# Mutating a nanobody against a Streptomonospora DUF4873 protein

A tryptophan sits in a loop of the target, next to strands that carry arginines, histidines, acidic residues and valines. The target is a DUF4873 domain-containing protein from Streptomonospora litoralis, possibly just one domain of it, and the binder is a 113-residue nanobody. Every structure and binding outcome here is a computational prediction rather than a measurement.

Target sequence: MSGMGDGEEEYRGPATLVAGGVEASVEAHLAGHFDPLVGAYRWVGRVSPDPAADAAYAAGDTAVVLRTPEGHEGEGRLAEANVWGGYRVVGTGTPPFAVPHVVPGED

Starting nanobody: QVQLQESGGGLVQPGGSLRLSCAASGTGARLFYMGWYRQAPGKERELVASIFSPSFIEYAESVEGRFTISRDNVKNTLYLQMNSLKPEDTAMYYCRDEDTESWGQGTQVTVSS

Co-folded model of the target and the binder:
Amino acid sequence: MSGMGDGEEEYRGPATLVAGGVEASVEAHLAGHFDPLVGAYRWVGRVSPDPAADAAYAAGDTAVVLRTPEGHEGEGRLAEANVWGGYRVVGTGTPPFAVPHVVPGED
Amino acid sequence: QVQLQESGGGLVQPGGSLRLSCAASGTGARLFYMGWYRQAPGKERELVASIFSPSFIEYAESVEGRFTISRDNVKNTLYLQMNSLKPEDTAMYYCRDEDTESWGQGTQVTVSS
Repeated sequence: MSGMGDGEEEYRGPATLVAGGVEASVEAHLAGHFDPLVGAYRWVGRVSPDPAADAAYAAGDTAVVLRTPEGHEGEGRLAEANVWGGYRVVGTGTPPFAVPHVVPGED
Repeated sequence: QVQLQESGGGLVQPGGSLRLSCAASGTGARLFYMGWYRQAPGKERELVASIFSPSFIEYAESVEGRFTISRDNVKNTLYLQMNSLKPEDTAMYYCRDEDTESWGQGTQVTVSS
């Protein structure tokens, strides 16, 4: 795969959203890449609608944690919901999904 | 400071096509995580399409199958190809850099016979 060292990583599936101290089961579509200008991994996603996200966003408590089934966790924040009620989540640093080890020179 | 300039809007008949462009410039322009939004008169601004990567693209249900978002990082330009246009697609269309939360000024799309 010619993009391994420069590729984006993606996760589609179930996740746990922790918002406002409440855990909620959501479906998530997440993606990320390393940003050399910032010197950190950046990730973004959308989670399915959930009352916990609604309550947290309405209260201004937008800091969240996303956890995927293999135990990876990422800290992020809620951004705007779309018209369907699904929230956008953005984060910098450790993503809530596995990032494969990059092996330079793999033949 | 990121600067975004939309173009490509206009008047088109139902069933027609338009291609919107969003040129990005300025300090911090990245075209990393981008979106197209639209706002019709009397309605709230809504997400139409977003692109984080070629494999992470989202569309509003009302435009899926008809619109295609893409980007050209060499030209530093975001595109929205709009096919099979309907009168309900009439709106001001904005691009947004989701990382910097910057908005363009908008380009008007009017679908009318």

Numbering runs sequentially along each chain, not by an antibody scheme. Each trial makes one mutation in the nanobody and is compared with the best design so far.

## 1. Asp99→Glu

Asp99, in CDR3, forms a salt bridge with target Arg42. Lengthening it to glutamate leaves predicted binding about the same. The charge is preserved, but the variant cannot be placed reliably on the target, so it is unclear whether the bridge survives. Asp99 stays.

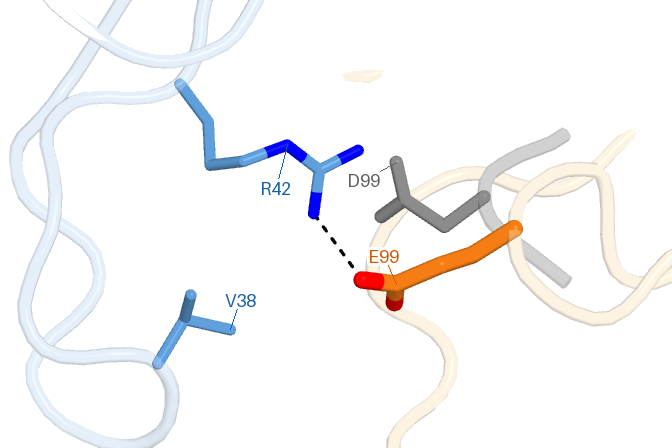
Asp99→Glu near target Val38 and Arg42, with the old side chain gray, the new one orange and target residues blue. Dashes in these pictures mark polar contacts in a single prediction; a bond that most other predictions lack is treated as absent in the text.

## 2. Ser53→Trp

Ser53, in CDR2, only grazes target Glu8. With tryptophan here, the nanobody is predicted to bind far better, and this becomes the best design so far.

Trp53 itself just brushes target His33. The gains appear elsewhere: framework Leu47 now rests against target Trp84 and hydrogen-bonds to it through the backbone, while the nanobody's Phe56 reaches target Glu10. The bulky ring may work indirectly, by changing how the nanobody sits.

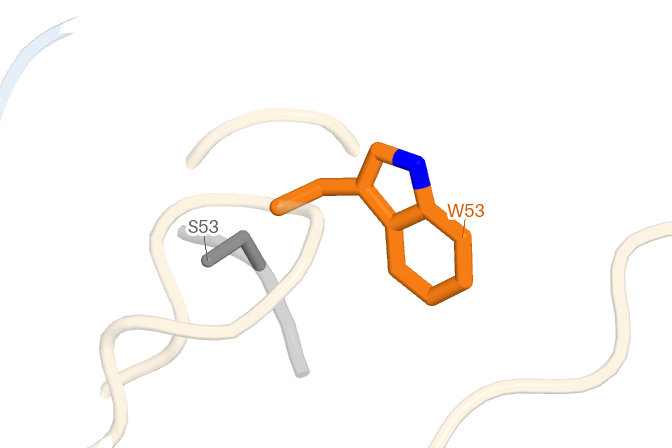
Ser53→Trp, with the old binder laid onto the new pose and no target residue close enough to draw.

## 3. Phe56→Tyr

Phe56, in CDR2, lies against target Glu10, His29, Ala31 and Val44. Adding a hydroxyl is expected to reduce affinity, so Phe56 is kept.

Tyr56 hydrogen-bonds to the backbone of target His29 and touches Gly45, but leaves Glu10. Target Trp84 also loses its hydrogen bond with the nanobody's Leu47 and its contact with the nanobody's Glu58. Accommodating the hydroxyl probably shifts the binder, costing more than the new bond returns.

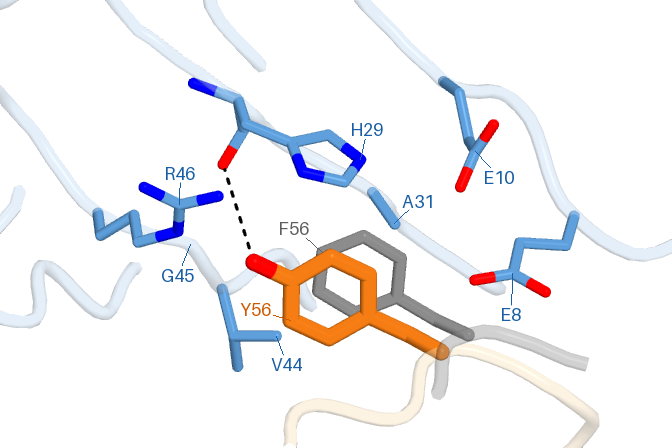
Phe56→Tyr among target Glu8, Glu10, His29, Ala31, Val44, Gly45 and Arg46.

## 4. Tyr33→Val

Tyr33, in CDR1, leans on target Val44 and Arg88 and hydrogen-bonds to that arginine. The valine variant is far less likely to bind, by the model, and is dropped. No dependable pose emerges, but valine is presumably too short to span these residues, and its side chain cannot hydrogen-bond.

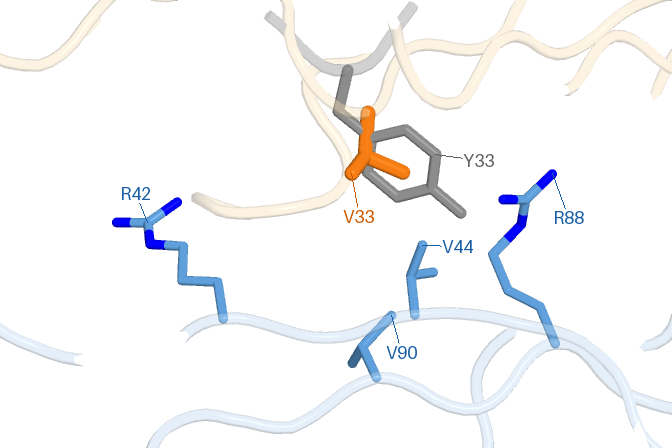
Tyr33→Val with target Arg42, Val44, Arg88 and Val90.

## 5. Glu98→Thr

Glu98, in CDR3, has no lasting target contact in the best design so far, although it lay near target Glu80 in the starting complex. With threonine, the modelled interaction gets stronger, and the mutation is carried forward alongside Trp53.

Thr98 makes only glancing contact with target Arg88, but framework Tyr37 now touches and hydrogen-bonds to target Glu80. Removing a negative charge may let this side of the nanobody settle closer to that glutamate.

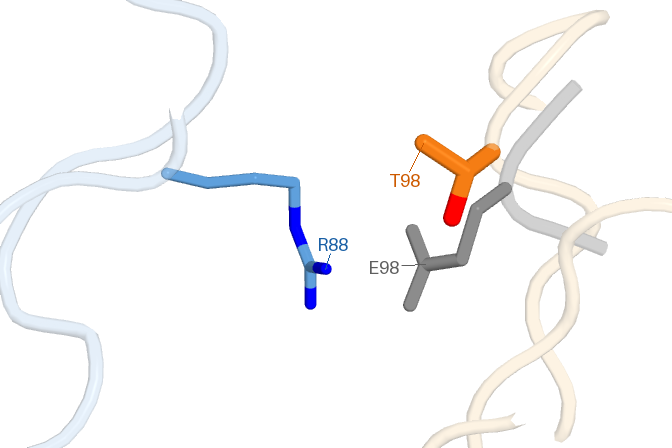
Glu98→Thr beside target Arg88.

## 6. Glu58→Gln

Glu58, in CDR2, forms a salt bridge with target Arg46, hydrogen-bonds to His29 and lies along Arg46 and Trp84. Swapping its acid for an amide is expected to reduce affinity sharply, so Glu58 remains.

The variant's position on the target is uncertain. Since glutamine has almost the same shape, the lost negative charge is the likely cause.

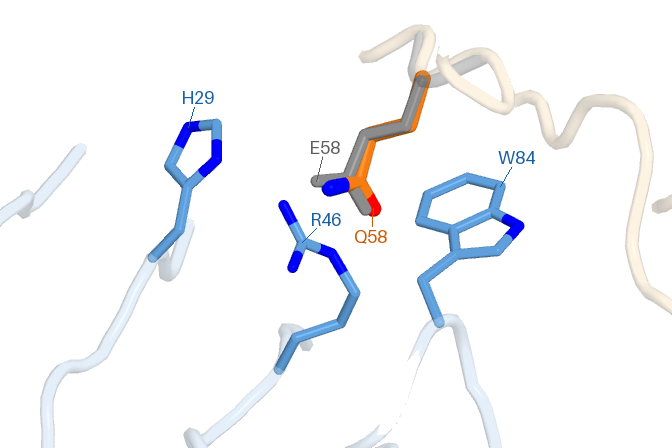
Glu58→Gln, with the variant laid onto the earlier design's pose near target His29, Arg46 and Trp84.

## 7. Tyr33→Arg

Arginine now replaces the tyrosine that contacts target Val44 and hydrogen-bonds to Arg88. This version is predicted to bind far worse and is set aside.

It has no convincing pose to inspect. A positive charge near target Arg42 and Arg88 could be repelled, but neutral valine also fares badly, so loss of the tyrosine's ring and hydroxyl is the simpler explanation.

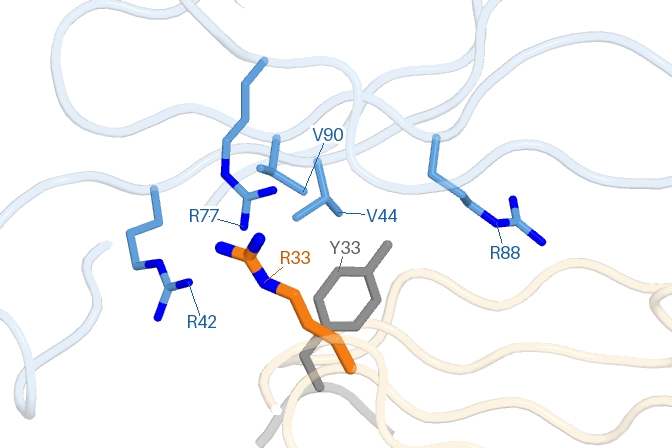
Tyr33→Arg with target Arg42, Val44, Arg77, Arg88 and Val90.

## 8. Glu101→Lys

Glu101, in CDR3, makes marginal contact with target Arg77. Reversing its charge has little effect on predicted affinity, and the glutamate is retained. Lys101 finds no consistent partner, which suggests that this position is peripheral to the interface.

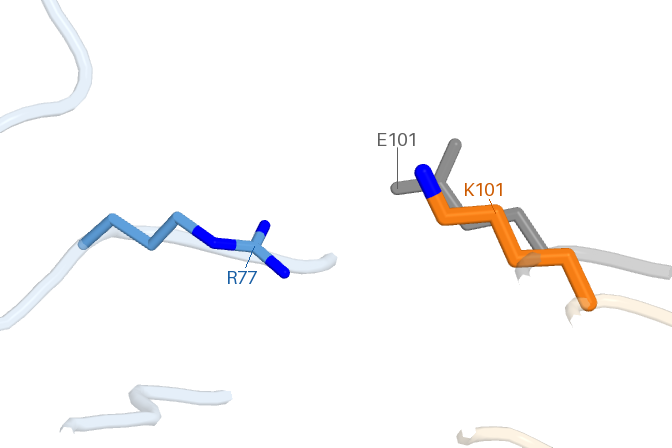
Glu101→Lys near target Arg77.

## 9. Glu58→Asp

Aspartate keeps the charge of Glu58 but shortens the side chain that reaches target His29, Arg46 and Trp84. The modelled interaction gets much weaker, and the mutation is not kept.

Asp58 still pairs with target Arg46 and touches Trp84, and it adds a salt bridge to Arg88. However, the His29 hydrogen bond and the close packing along Arg46 are gone. Together with the glutamine result, this suggests that the position needs both charge and reach.

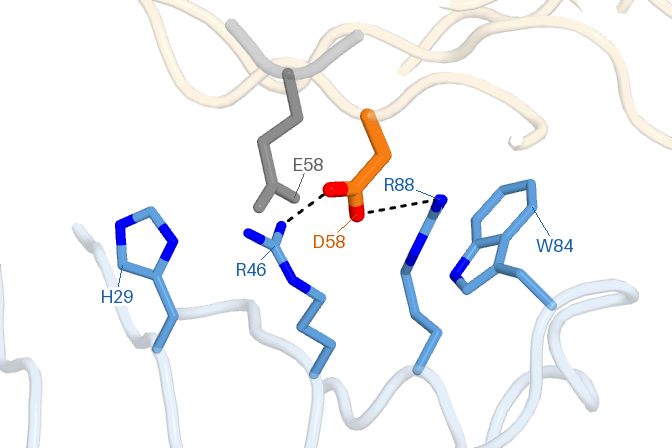
Glu58→Asp among target His29, Arg46, Trp84 and Arg88.

## 10. Glu58→Ile

Isoleucine puts a branched hydrocarbon where Glu58 meets target His29, Arg46 and Trp84. By the model, the nanobody becomes far less likely to bind, so glutamate stays.

The pose is unresolved. Isoleucine could in principle suit a tryptophan neighbor, but it offers neither a salt bridge nor a side-chain hydrogen bond, which probably matter more here.

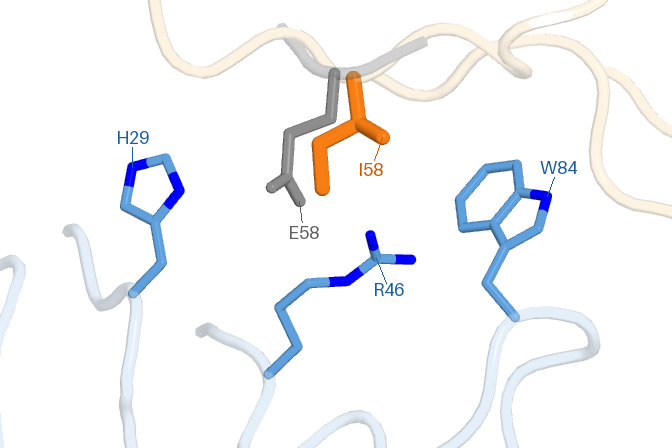
Glu58→Ile with target His29, Arg46 and Trp84.

## 11. Ser50→Asn

Ser50, in CDR2, lightly touches target Arg88. The asparagine variant is predicted to bind much worse and is discarded. Without a trustworthy pose the reason is unclear, though even this modest increase in size may crowd the space beside the arginine.

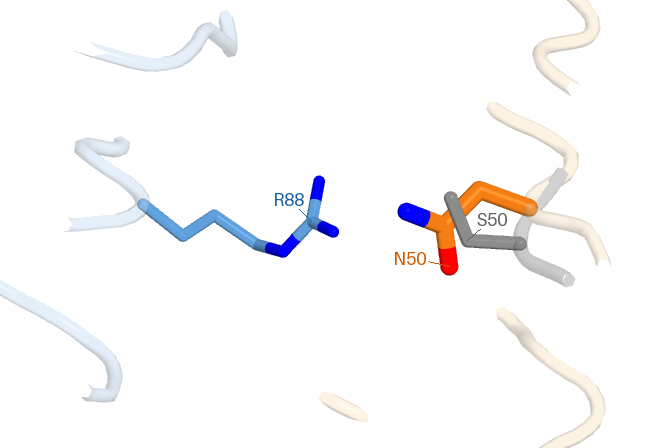
Ser50→Asn next to target Arg88.

## 12. Ser50→Glu

Glutamate places a negative charge where Ser50 skims target Arg88. The mutation is expected to reduce affinity greatly, and serine is retained.

Glu50 does form a salt bridge with that arginine, and the nanobody's Ser55 gains a hydrogen bond to target Glu8. These contacts do not explain the decline. As with asparagine, limited room is a possibility.

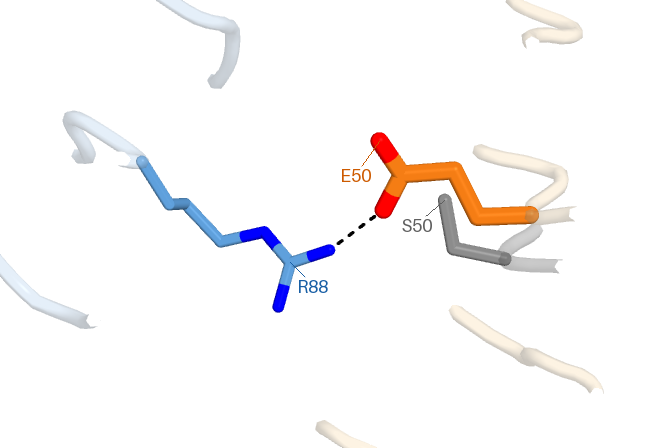
Ser50→Glu next to target Arg88.

## 13. Phe32→Val

Phe32, in CDR1, rests against target His33 and Asp35. Trimming it to valine is expected to enhance affinity, and Val32 joins Trp53 and Thr98 in the best design so far.

Val32 gives up those contacts and only brushes target Arg42, so new contacts hardly account for the gain. Perhaps the large ring fits awkwardly against this polar patch.

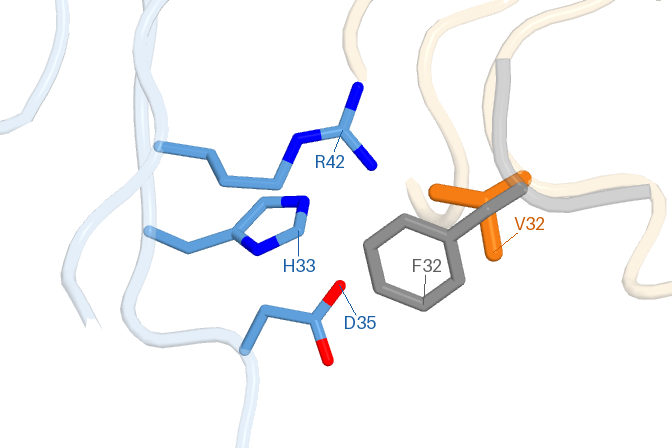
Phe32→Val with target His33, Asp35 and Arg42.

## 14. Ser50→Tyr

Tyrosine brings an aromatic ring to position 50, where serine only just reaches target Arg88. The modelled interaction becomes far weaker, so Ser50 stays.

Tyr50 settles against target Val44 and Arg88, the usual partners of the nanobody's Tyr33. Tyr33 leaves Arg88 for target Arg42, Val90 and the Trp43 backbone, and the nanobody's Tyr37 also loses its hydrogen bond to Arg88. The new ring appears to displace useful neighbors. Asparagine, glutamate and tyrosine differ in chemistry but are all larger than serine, which points to size as the shared problem.

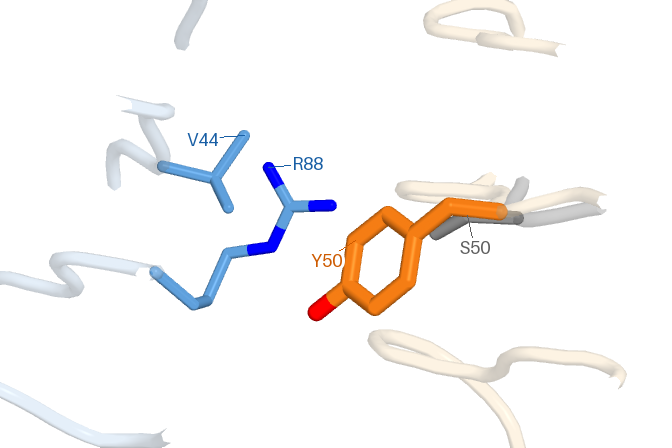
Ser50→Tyr beside target Val44 and Arg88.

## 15. Ala29→Phe

Ala29, in CDR1, has no persistent contact with the target. Predicted binding is essentially unchanged with phenylalanine, and alanine is kept. Phe29 finds no steady partner either, so the added hydrophobic surface apparently goes unused.

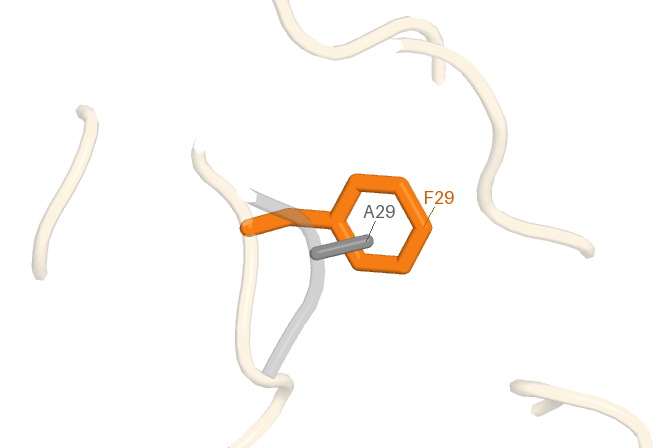
Ala29→Phe, with no target residue close enough to draw.

## 16. Arg96→Lys

Arg96, in CDR3, forms a salt bridge with target Glu80 while sitting near the similarly charged target Arg88. The lysine variant is about as likely to bind, by the model, and Arg96 remains.

Lys96 preserves the bridge and no longer sits close to target Arg88. Either positive side chain seems able to serve the glutamate.

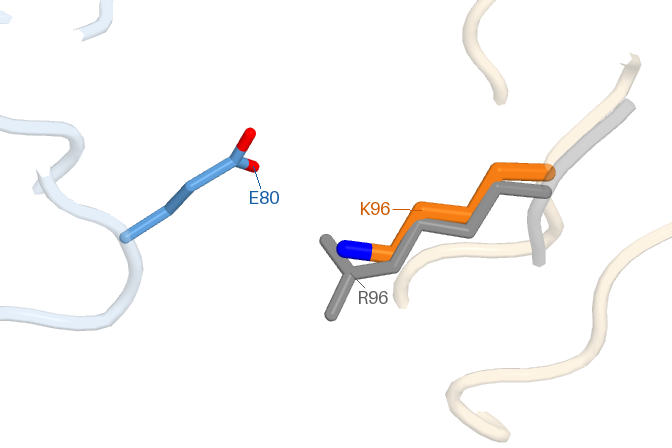
Arg96→Lys opposite target Glu80.

## 17. Phe56→Thr

In the best design so far, Phe56 covers target His29, Leu30, Ala31 and Val44. With threonine, the nanobody is predicted to bind far worse, and the mutation is dropped.

No reliable complex is obtained, but a small polar residue probably cannot cover this largely nonpolar patch. Tyrosine's milder setback fits a preference for a ring, ideally one without a hydroxyl.

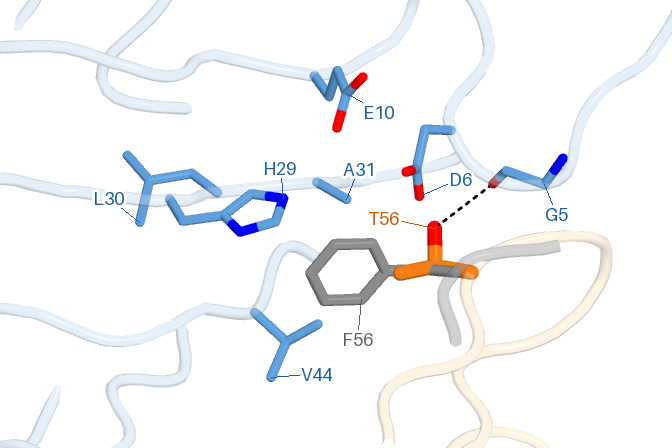
Phe56→Thr with target Gly5, Asp6, Glu10, His29, Leu30, Ala31 and Val44.

## 18. Glu58→Gly

Glycine removes the side chain that links position 58 to target His29, Arg46 and Trp84. Predicted affinity falls steeply, and Glu58 is kept.

The variant has no well-defined pose. Its decline is consistent with the other replacements here, none of which combines glutamate's charge and length.

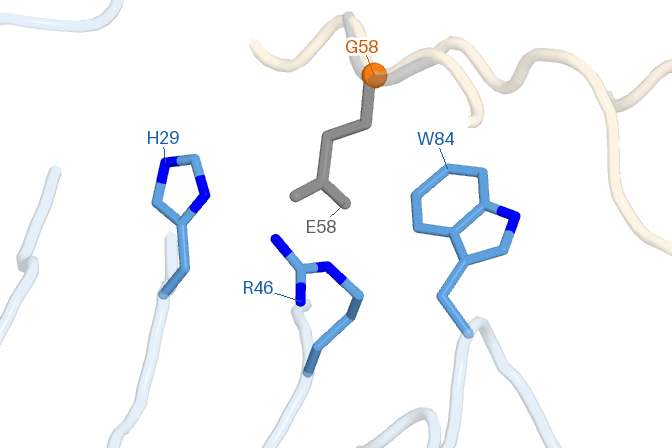
Glu58→Gly, with the variant laid onto the earlier design's pose near target His29, Arg46 and Trp84.

## The resulting design

The overall best design carries Phe32→Val + Ser53→Trp + Glu98→Thr. It is predicted to bind far better than the starting nanobody, with moderate confidence in the modelled interface.

Final nanobody: QVQLQESGGGLVQPGGSLRLSCAASGTGARLVYMGWYRQAPGKERELVASIFWPSFIEYAESVEGRFTISRDNVKNTLYLQMNSLKPEDTAMYYCRDTDTESWGQGTQVTVSS

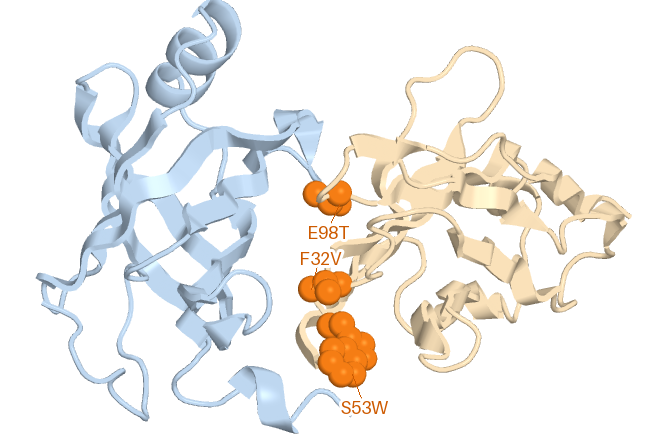
The whole final complex, with the target pale blue, the binder pale orange and side chains that differ from the start shown as orange spheres.

## What this target wants from a binder

The predictions favor aromatic residues over the strands around target Val44. Binder position 33 suits a tyrosine that can hydrogen-bond to target Arg88, and position 56 suits a phenylalanine over target His29, Leu30 and Ala31. The binder's Phe52 also covers target Gly32, His33, Arg42 and Val44, though it is never varied. At position 58 they favor glutamate, which reaches target His29, Arg46 and Trp84 together.

Around these, framework Leu47 and Ala60 meet target Trp84, and framework Tyr37 hydrogen-bonds to target Glu80 and Arg88. The binder's Arg30 pairs with target Asp35 and its Asp99 with target Arg42, while arginine or lysine at position 96 serves target Glu80. The favored mutations seem to act largely indirectly: tryptophan at 53, whose backbone hydrogen-bonds to target His33 in the final model, a smaller valine at 32 and a neutral threonine at 98.

The predictions argue against replacing the binder's Tyr33 or Phe56, shortening or neutralizing Glu58, and enlarging Ser50, even when the change creates a new salt bridge or hydrogen bond.